# Substitutions in a minibinder against a DUF86 domain-containing protein

Target, a DUF86 domain-containing protein: MKKDDTVYLRHILDAIAQIELYLQGVSREHFLRTKLLQDGVVRQLEIIGEASRNLSDELRQRHPEVPWSQIISLRNRVIHAYFNVSVEIVWEIAQNDLPVLRSQIKSILTELAGS

Starting minibinder, 94 residues: GLEKEFKELIKEVKKAAKEALKNGEDPEKELDKVYDSAHAKLVQMYQKEQKKNGENGELSDEEIEKFDKMYEEFKEIFEKMEEKVEEKEEEKKQ

In silico complex, binder last:
Amino acid sequence: MKKDDTVYLRHILDAIAQIELYLQGVSREHFLRTKLLQDGVVRQLEIIGEASRNLSDELRQRHPEVPWSQIISLRNRVIHAYFNVSVEIVWEIAQNDLPVLRSQIKSILTELAGS
Amino acid sequence: GLEKEFKELIKEVKKAAKEALKNGEDPEKELDKVYDSAHAKLVQMYQKEQKKNGENGELSDEEIEKFDKMYEEFKEIFEKMEEKVEEKEEEKKQ
């Protein structure tokens, strides 16, 4: 691996952890009412997508269980604020998709540390 | 209180943004970094107020409105800074 993929994998984990912190103790109803939190989570999703794009092709090909193309395109979907960004979809991604991604990224980091 | 904490944050933001505009090789990128750091601090302030209401507490409607106003003021400050970057880029073209 020519790039330090470990750096970008850690960026993904840090961004997920930041979203979890932002939403700690926050109900769906309060999230939908709070622009400060919505914009914060959207920003972290953008960071996740950018970090995923910067991973080596080799790493992404070794881990096809991760939906890399969907994660990378997430940036485009969530930053189209004046087209059709849905904060309901942002909430669903944070609650349903990010825990799975976190587990997948941790597993990859463990594999890299063992090699 | 919260209003004092916000005023301190805005002071720090204005200082950092001015330095980024003056000394940055890429002022737009430097302003983004100042924005991201300040945004995270605003969320920390939100979380502190939430925790005062208990682990499962919610902010009242009054508290939410206060944060909405603070966030709008925060965004207006950065809008003005972005306008200054655009003005500098226009002057360079002339």
């Amino acid at each position: 691996m020519k790039k330090d993929d470990t750096v970008y994998l850690r960026h993904i984990l840090d961004a997920i952890a930041q979203i979890e912190l932002y939403l700690q103790g926050v109900s769906r109803e309060h999230f939908l009412r709070t622009k400060l939190l919505q914009d914060g989570v959207v920003r972290q999703l953008e960071i996740i997508g950018e970090a995923s794009r910067n991973l080596s092709d080799e790493l992404r090909q070794r881990h096809p269980e991760v939906p890399w193309s969907q994660i990378i395109s997430l940036r485009n979907r969530v930053i189209h604020a004046y087209f059709n960004v849905s904060v309901e979809i942002v909430w669903e991604i944070a609650q349903n998709d990010l825990p799975v991604l976190r587990s997948q990224i941790k597993s990859i980091l463990t594999e890299l540390a063992g090699s | 209180g919260l209003e004092k904490e916000f005023k301190e944050l805005i002071k720090e933001v204005k200082k950092a943004a001015k330095e980024a505009l003056k000394n940055g090789e890429d002022p737009e990128k430097e302003l983004d970094k100042v924005y991201d750091s300040a945004h995270a601090k605003l969320v920390q302030m939100y979380q502190k107020e939430q925790k005062k209401n208990g682990e499962n507490g919610e902010l009242s409607d009054e508290e939410i409105e206060k944060f909405d106003k603070m966030y709008e003021e925060f965004k207006e400050i950065f809008e003005k800074m972005e306008e200054k970057v655009e003005e500098k880029e226009e002057e360079k073209k002339q």

The site was a largely helical surface of the target, with a hydrophobic patch at Tyr22, Leu36 and Leu37, charges at Arg33, Asp39 and Arg43, and a loop from Gln24 to Ser27 preceding His30. The binder engaged it through its second and third helices and the loop between them.

All structures and outcomes here were computed, and none rests on a binding measurement. Each mutant was built from and compared with the reference, the best design up to that point.

## His39 to Thr, Val43 to Trp, Glu58 to Thr and Leu59 to Ser

This mutant ranked far lower than the starting design. In the reference, binder His39 and Val43 shared the target's Leu36, while Glu58 and Leu59 met its His30. The mutant could not be placed reliably on the target. Tryptophan may have been too bulky for the valine's space, but its effect was not isolated.

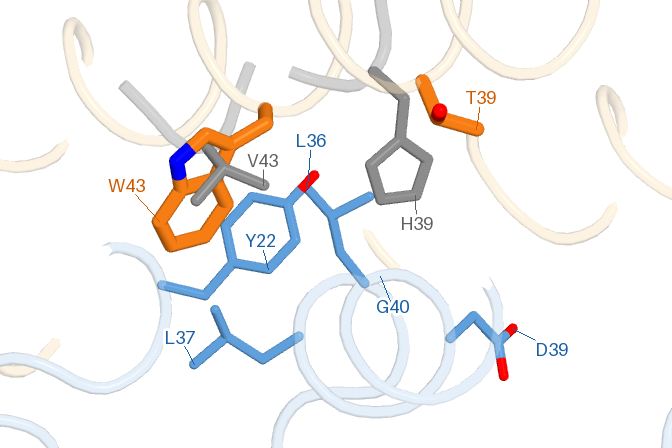
Binder Val43 to Trp and His39 to Thr near target Tyr22, Leu36, Leu37 and Asp39, with old side chains gray, new ones orange and target residues blue. Throughout, dashed lines are the polar contacts of just the one model drawn; the text follows the consensus of the predictions, so the two can differ.

## Ile64 to Glu

Predicted affinity decreased. Binder Ile64, in the third helix, had only grazed target His30 and Arg33, whereas the glutamate hydrogen-bonded to His30. The cost of partly shielding a charge from water may have outweighed that bond.

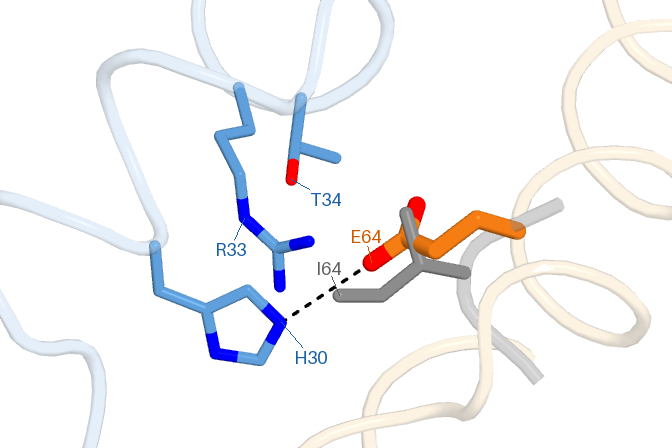
Binder Ile64 to Glu beside target His30, Arg33 and Thr34.

## Glu58 to Phe and Lys75 to His

The modelled interface deteriorated sharply. Binder Phe58 still lay against target His30, and position 75 exchanged a faint contact with target Lys35 for one with Asp39. Elsewhere, binder Val43 left target Leu37, and binder Gln50 and Leu59 lost hydrogen bonds to target Gly25 and His30, respectively. The aromatic ring may have unsettled the binder loop, although histidine could also have contributed.

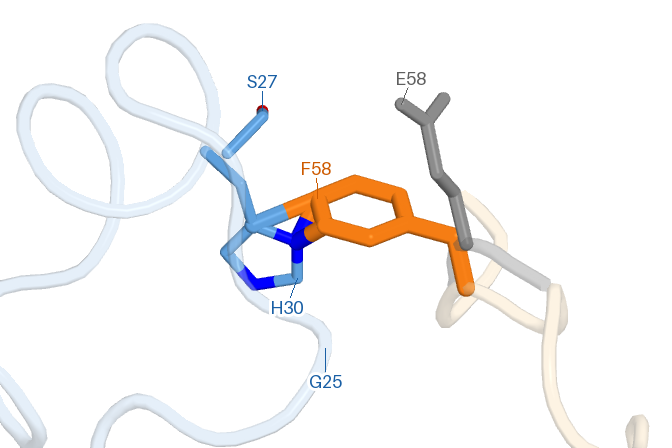
Binder Glu58 to Phe near target Gly25, Ser27 and His30.

## Ile64 to Gln

This substitution was predicted to be harmless, with no gain. The glutamine hydrogen-bonded to target Thr34, while the bond from binder Leu59 to target His30 disappeared. Because this neutral amide was tolerated, the earlier penalty for the similarly sized glutamate probably involved its charge.

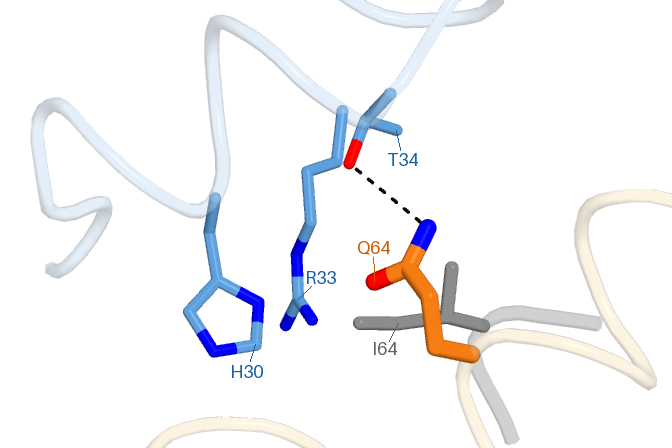
Binder Ile64 to Gln beside target His30, Arg33 and Thr34.

## Leu42 to Asp and Tyr46 to Val

The pair was predicted to be very harmful. Binder Leu42 had rested on target Leu36, and Tyr46 had covered target Thr34, Leu36 and Leu37. No dependable complex was obtained for the mutant. A carboxylate beside leucine and a much shorter side chain at position 46 could each have compromised the hydrophobic contact.

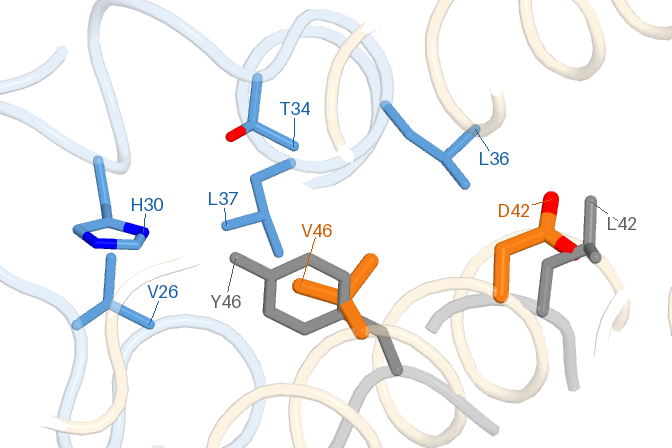
Binder Tyr46 to Val and Leu42 to Asp near target Thr34, Leu36 and Leu37.

## Leu42 to Phe and Leu59 to Gln

This mutant ranked worse. Binder Phe42 preserved the contact with target Leu36, but Gln59 had no persistent partner, lacking the backbone hydrogen bond that Leu59 made to target His30. The loop substitution seemed the likelier cause, as a side chain can influence where its backbone sits, but the two were not separated.

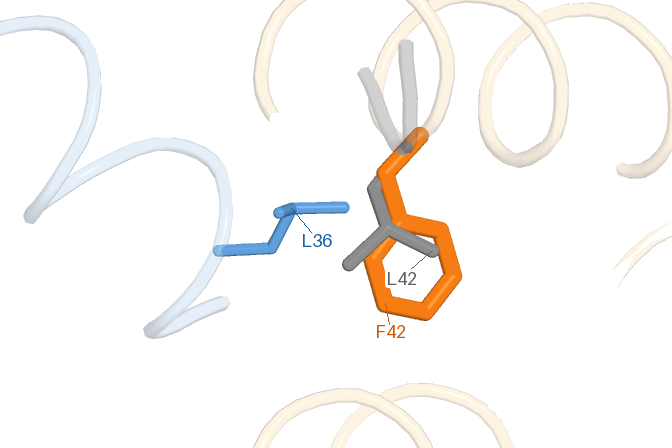
Binder Leu42 to Phe against target Leu36.

## Val43 to Gln

A large decrease in predicted affinity followed. Binder Val43 had nestled among target Tyr22, Leu36 and Leu37. Glutamine still reached Tyr22 and Leu36, even bonding to the Leu36 backbone, but lost Leu37, and binder His39 no longer rested on target Gly40. The patch apparently suited a compact, nonpolar side chain, and a hydrogen bond did not compensate.

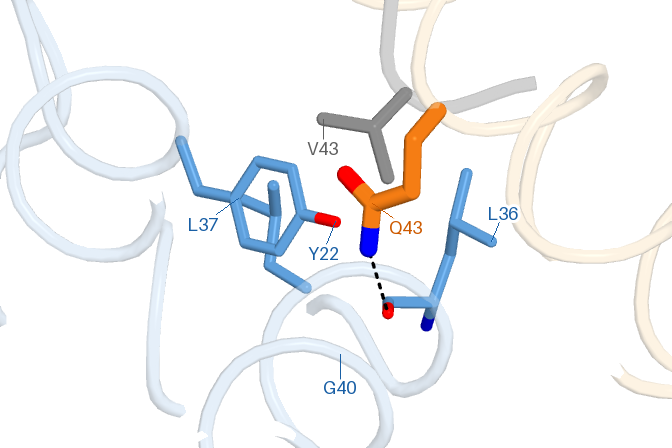
Binder Val43 to Gln among target Tyr22, Leu36, Leu37 and Gly40.

## Gln47 to His, Leu59 to Phe, Asp61 to Leu and Asp68 to Ile

Together these ranked far below the reference. Binder Gln47 had hydrogen-bonded to the backbone of target Leu21, Leu59 had bonded to target His30, and Asp61 had formed a salt bridge with target Arg33. Binder Asp68 had skirted target Arg33 and Lys35. The mutant's placement was too uncertain to interpret, though removing both acids near basic target residues was a plausible liability.

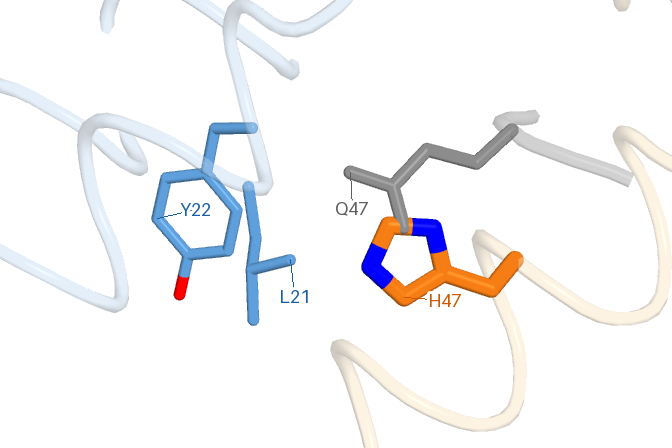
Binder Gln47 to His near target Leu21 and Tyr22.

## Ala40 to Lys

Predicted affinity increased, and this mutant became the reference. Alanine and lysine at this position in the binder's second helix both made only glancing contact with target Gln18 and Tyr22. The contacts therefore did not explain the gain.

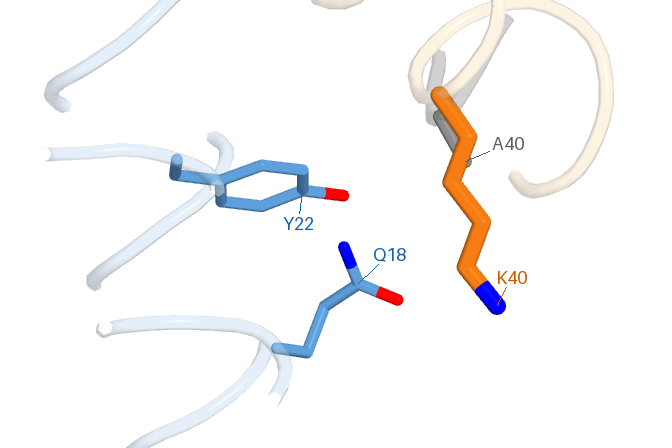
Binder Ala40 to Lys near target Gln18 and Tyr22.

## Asp36 to Thr, His39 to Leu, Leu42 to Phe and Tyr71 to His

The modelled interface improved, and all four substitutions were carried forward. Binder Thr36 replaced a salt bridge to target Arg43 with a hydrogen bond. Binder Leu39 gave up the histidine's bond to the target Leu36 backbone and lay across target Asp39, Gly40 and Arg43. Binder Phe42 stayed on target Leu36, and His71 kept the tyrosine's contacts, including its hydrogen bond to target Asp39.

Binder Tyr35 and Lys75 gained a hydrogen bond and a salt bridge, respectively, to target Asp39, and Tyr35 also met target Arg43. These gains may have outweighed the loss of binder Val43's contact with target Leu37 and binder Gln50's bond to target Gln24. No single substitution could be credited.

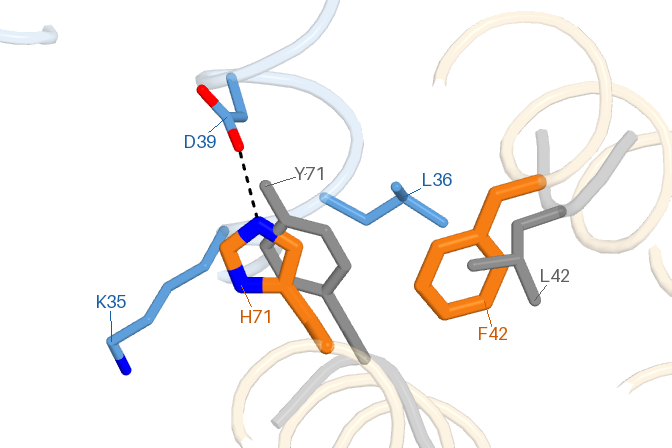
Binder Tyr71 to His and Leu42 to Phe near target Lys35, Leu36 and Asp39.

## Lys93 to Ala

The ranking was essentially unchanged, and the reference was retained. Neither residue, near the binder's C-terminus, made lasting contact with the target.

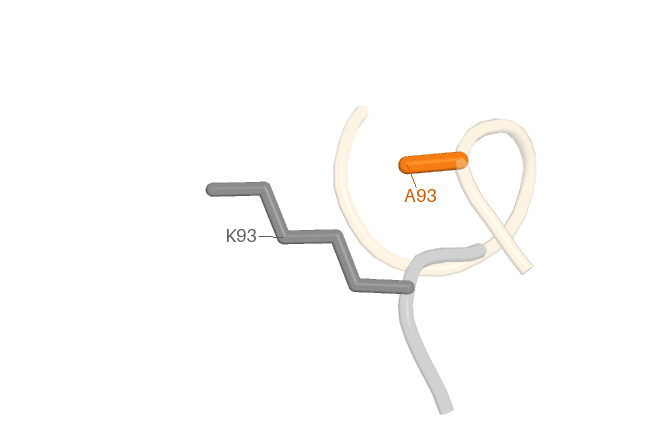
Binder Lys93 to Ala, with no target residue near enough to be drawn.

## Thr36 to Ser, Lys40 to Gln, Tyr46 to Met and Glu58 to Asp

This combination was predicted to be harmful. Binder Ser36, Gln40 and Met46 kept their predecessors' target partners. Binder Glu58 had hydrogen-bonded to target Ser27 and His30 in the current reference, whereas Asp58 merely rested against His30. Binder Leu59 also replaced Ile64 in leaning on that histidine. Aspartate was perhaps too short to maintain the bonds, although the other substitutions may have mattered too.

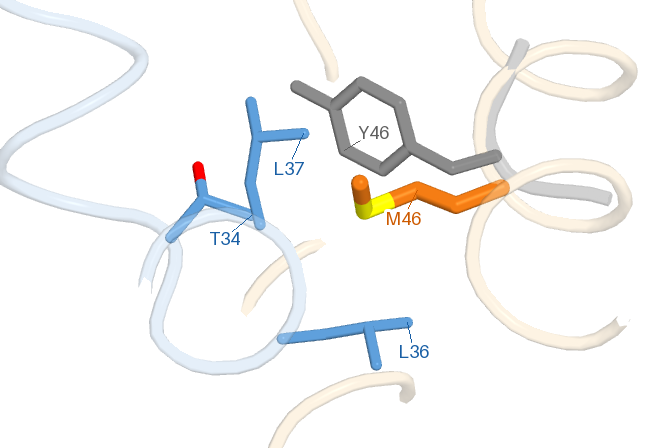
Binder Tyr46 to Met over target Thr34, Leu36 and Leu37.

## Tyr46 to Thr, Gln47 to Glu, Leu59 to Gln and Ile64 to Arg

Predicted affinity decreased greatly, and no trustworthy bound arrangement emerged. Binder Tyr46 had covered the target's leucines, Gln47 had bonded to the target Leu21 backbone, and Leu59 and Ile64 had met target His30. Threonine offers little nonpolar surface, glutamate cannot donate a hydrogen bond to a backbone carbonyl, and arginine might be repelled by target Arg33. Any of these could have contributed.

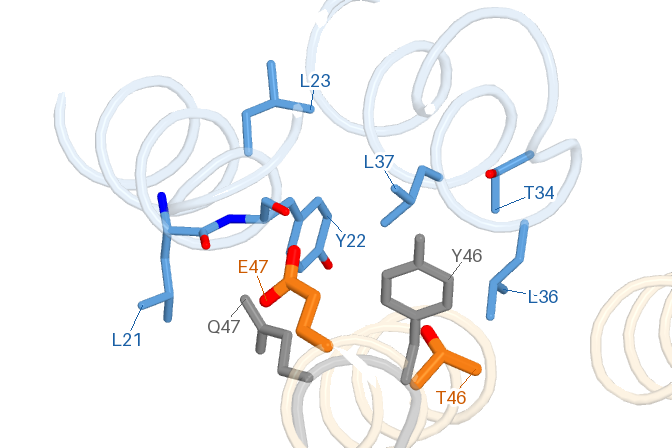
Binder Tyr46 to Thr and Gln47 to Glu, laid onto the earlier design's pose, near target Leu21, Tyr22, Leu36 and Leu37.

## Gln44 to Met and Lys75 to Arg

The double mutant ranked higher and was adopted as the reference. Binder Gln44 had lacked a stable partner, but methionine settled against target Tyr22. Binder Arg75 maintained the salt bridge with target Asp39. Binder Gln47 gained contact with target Tyr22 and hydrogen bonds to the backbone of Tyr22 and Gln24, while binder Tyr46 left target Leu36. Methionine's flexible, nonpolar chain suits an aromatic ring, and arginine pairs well with a carboxylate, so either may have helped.

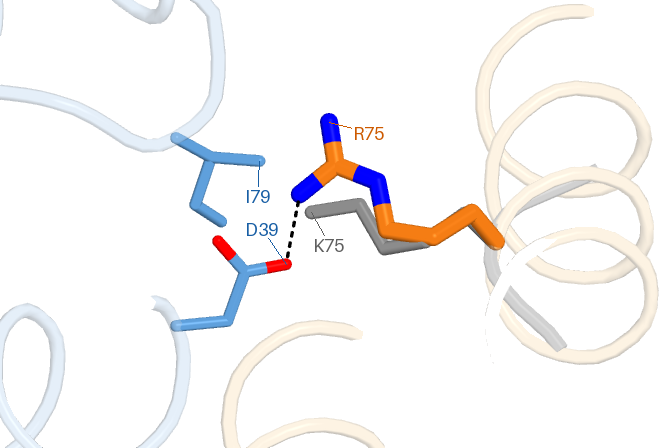
Binder Lys75 to Arg near target Asp39 and Ile79.

## Asp32 to Glu

This substitution was predicted to be neutral and was not kept. Both binder acids formed a salt bridge with target Arg43. The longer glutamate also lay along the arginine, without evident benefit.

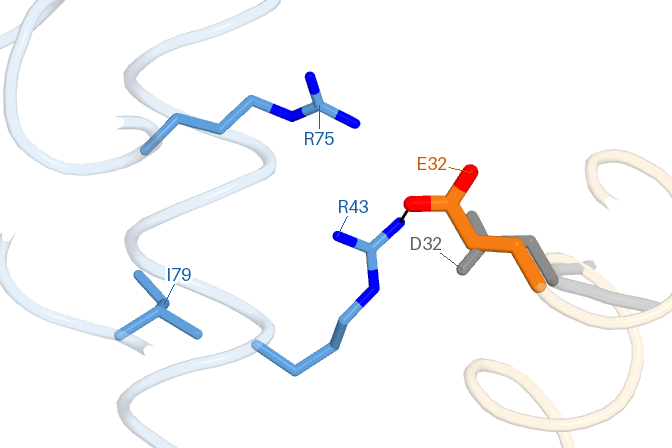
Binder Asp32 to Glu near the target's Arg43, Arg75 and Ile79.

## Phe42 to Leu, Met44 to Gln, Leu59 to Val and Arg75 to Lys

The modelled interface deteriorated. Binder Leu42 still met target Leu36, as did Tyr46 once more, but Gln44 lost target Tyr22, Val59 only brushed target His30, and Lys75 no longer bridged to target Asp39. Binder Asp32 and Leu39 disengaged from target Arg43, and Gln47 lost its bond to target Tyr22. The result was consistent with a role for Met44 or Arg75, without isolating either.

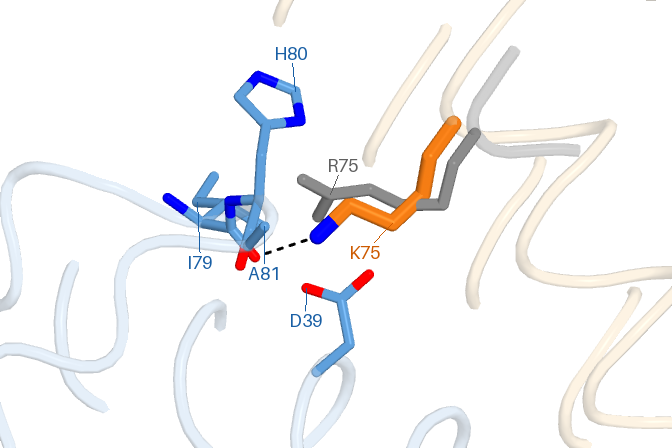
Binder Arg75 to Lys near target Asp39, Ile79, His80 and Ala81.

## Final design and preferences of the site

The best design overall carried Asp36 to Thr, His39 to Leu, Ala40 to Lys, Leu42 to Phe, Gln44 to Met, Tyr71 to His and Lys75 to Arg. It ranked far better than the start, and its interface was predicted with confidence.

Final sequence: GLEKEFKELIKEVKKAAKEALKNGEDPEKELDKVYTSALKKFVMMYQKEQKKNGENGELSDEEIEKFDKMHEEFREIFEKMEEKVEEKEEEKKQ

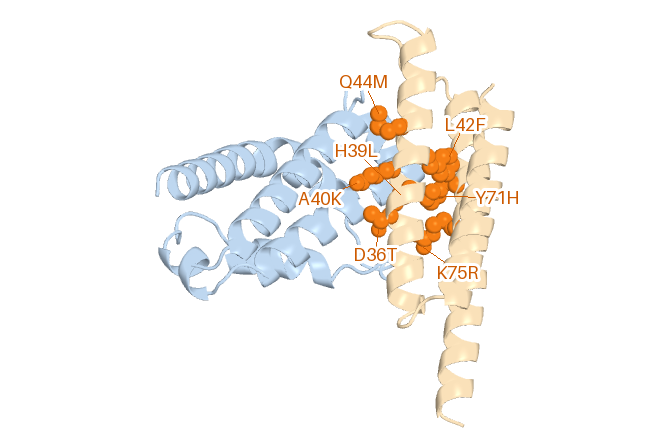
The final complex, with the target pale blue, the binder pale orange and side chains differing from the start as orange spheres.

The predictions favored nonpolar coverage of target Tyr22, Leu36 and Leu37 by a compact binder Val43, flanked by Phe42, Met44, a large residue such as Tyr46, and Phe67. Binder Leu39 extended this surface over target Gly40. Binder Lys40, near target Gln18, was favored over alanine for reasons that remained unclear.

Around this core, the preferred design matched the target's polar groups. Binder Asp32 and Thr36 met target Arg43, Asp61 met Arg33, and His71 and Arg75 met Asp39. The amides of binder Gln47 and Gln50 bonded to the target backbone around Tyr22 and Gln24, while binder Glu58 and the Leu59 backbone secured the target's Ser27 and His30 region. Much of this evidence came from combined substitutions.

The predictions argued most directly against glutamine at binder position 43 and glutamate at 64, even though each formed a new hydrogen bond. Less directly, they disfavored shrinking binder Tyr46, placing an acid at 42, or replacing Glu58 or Leu59.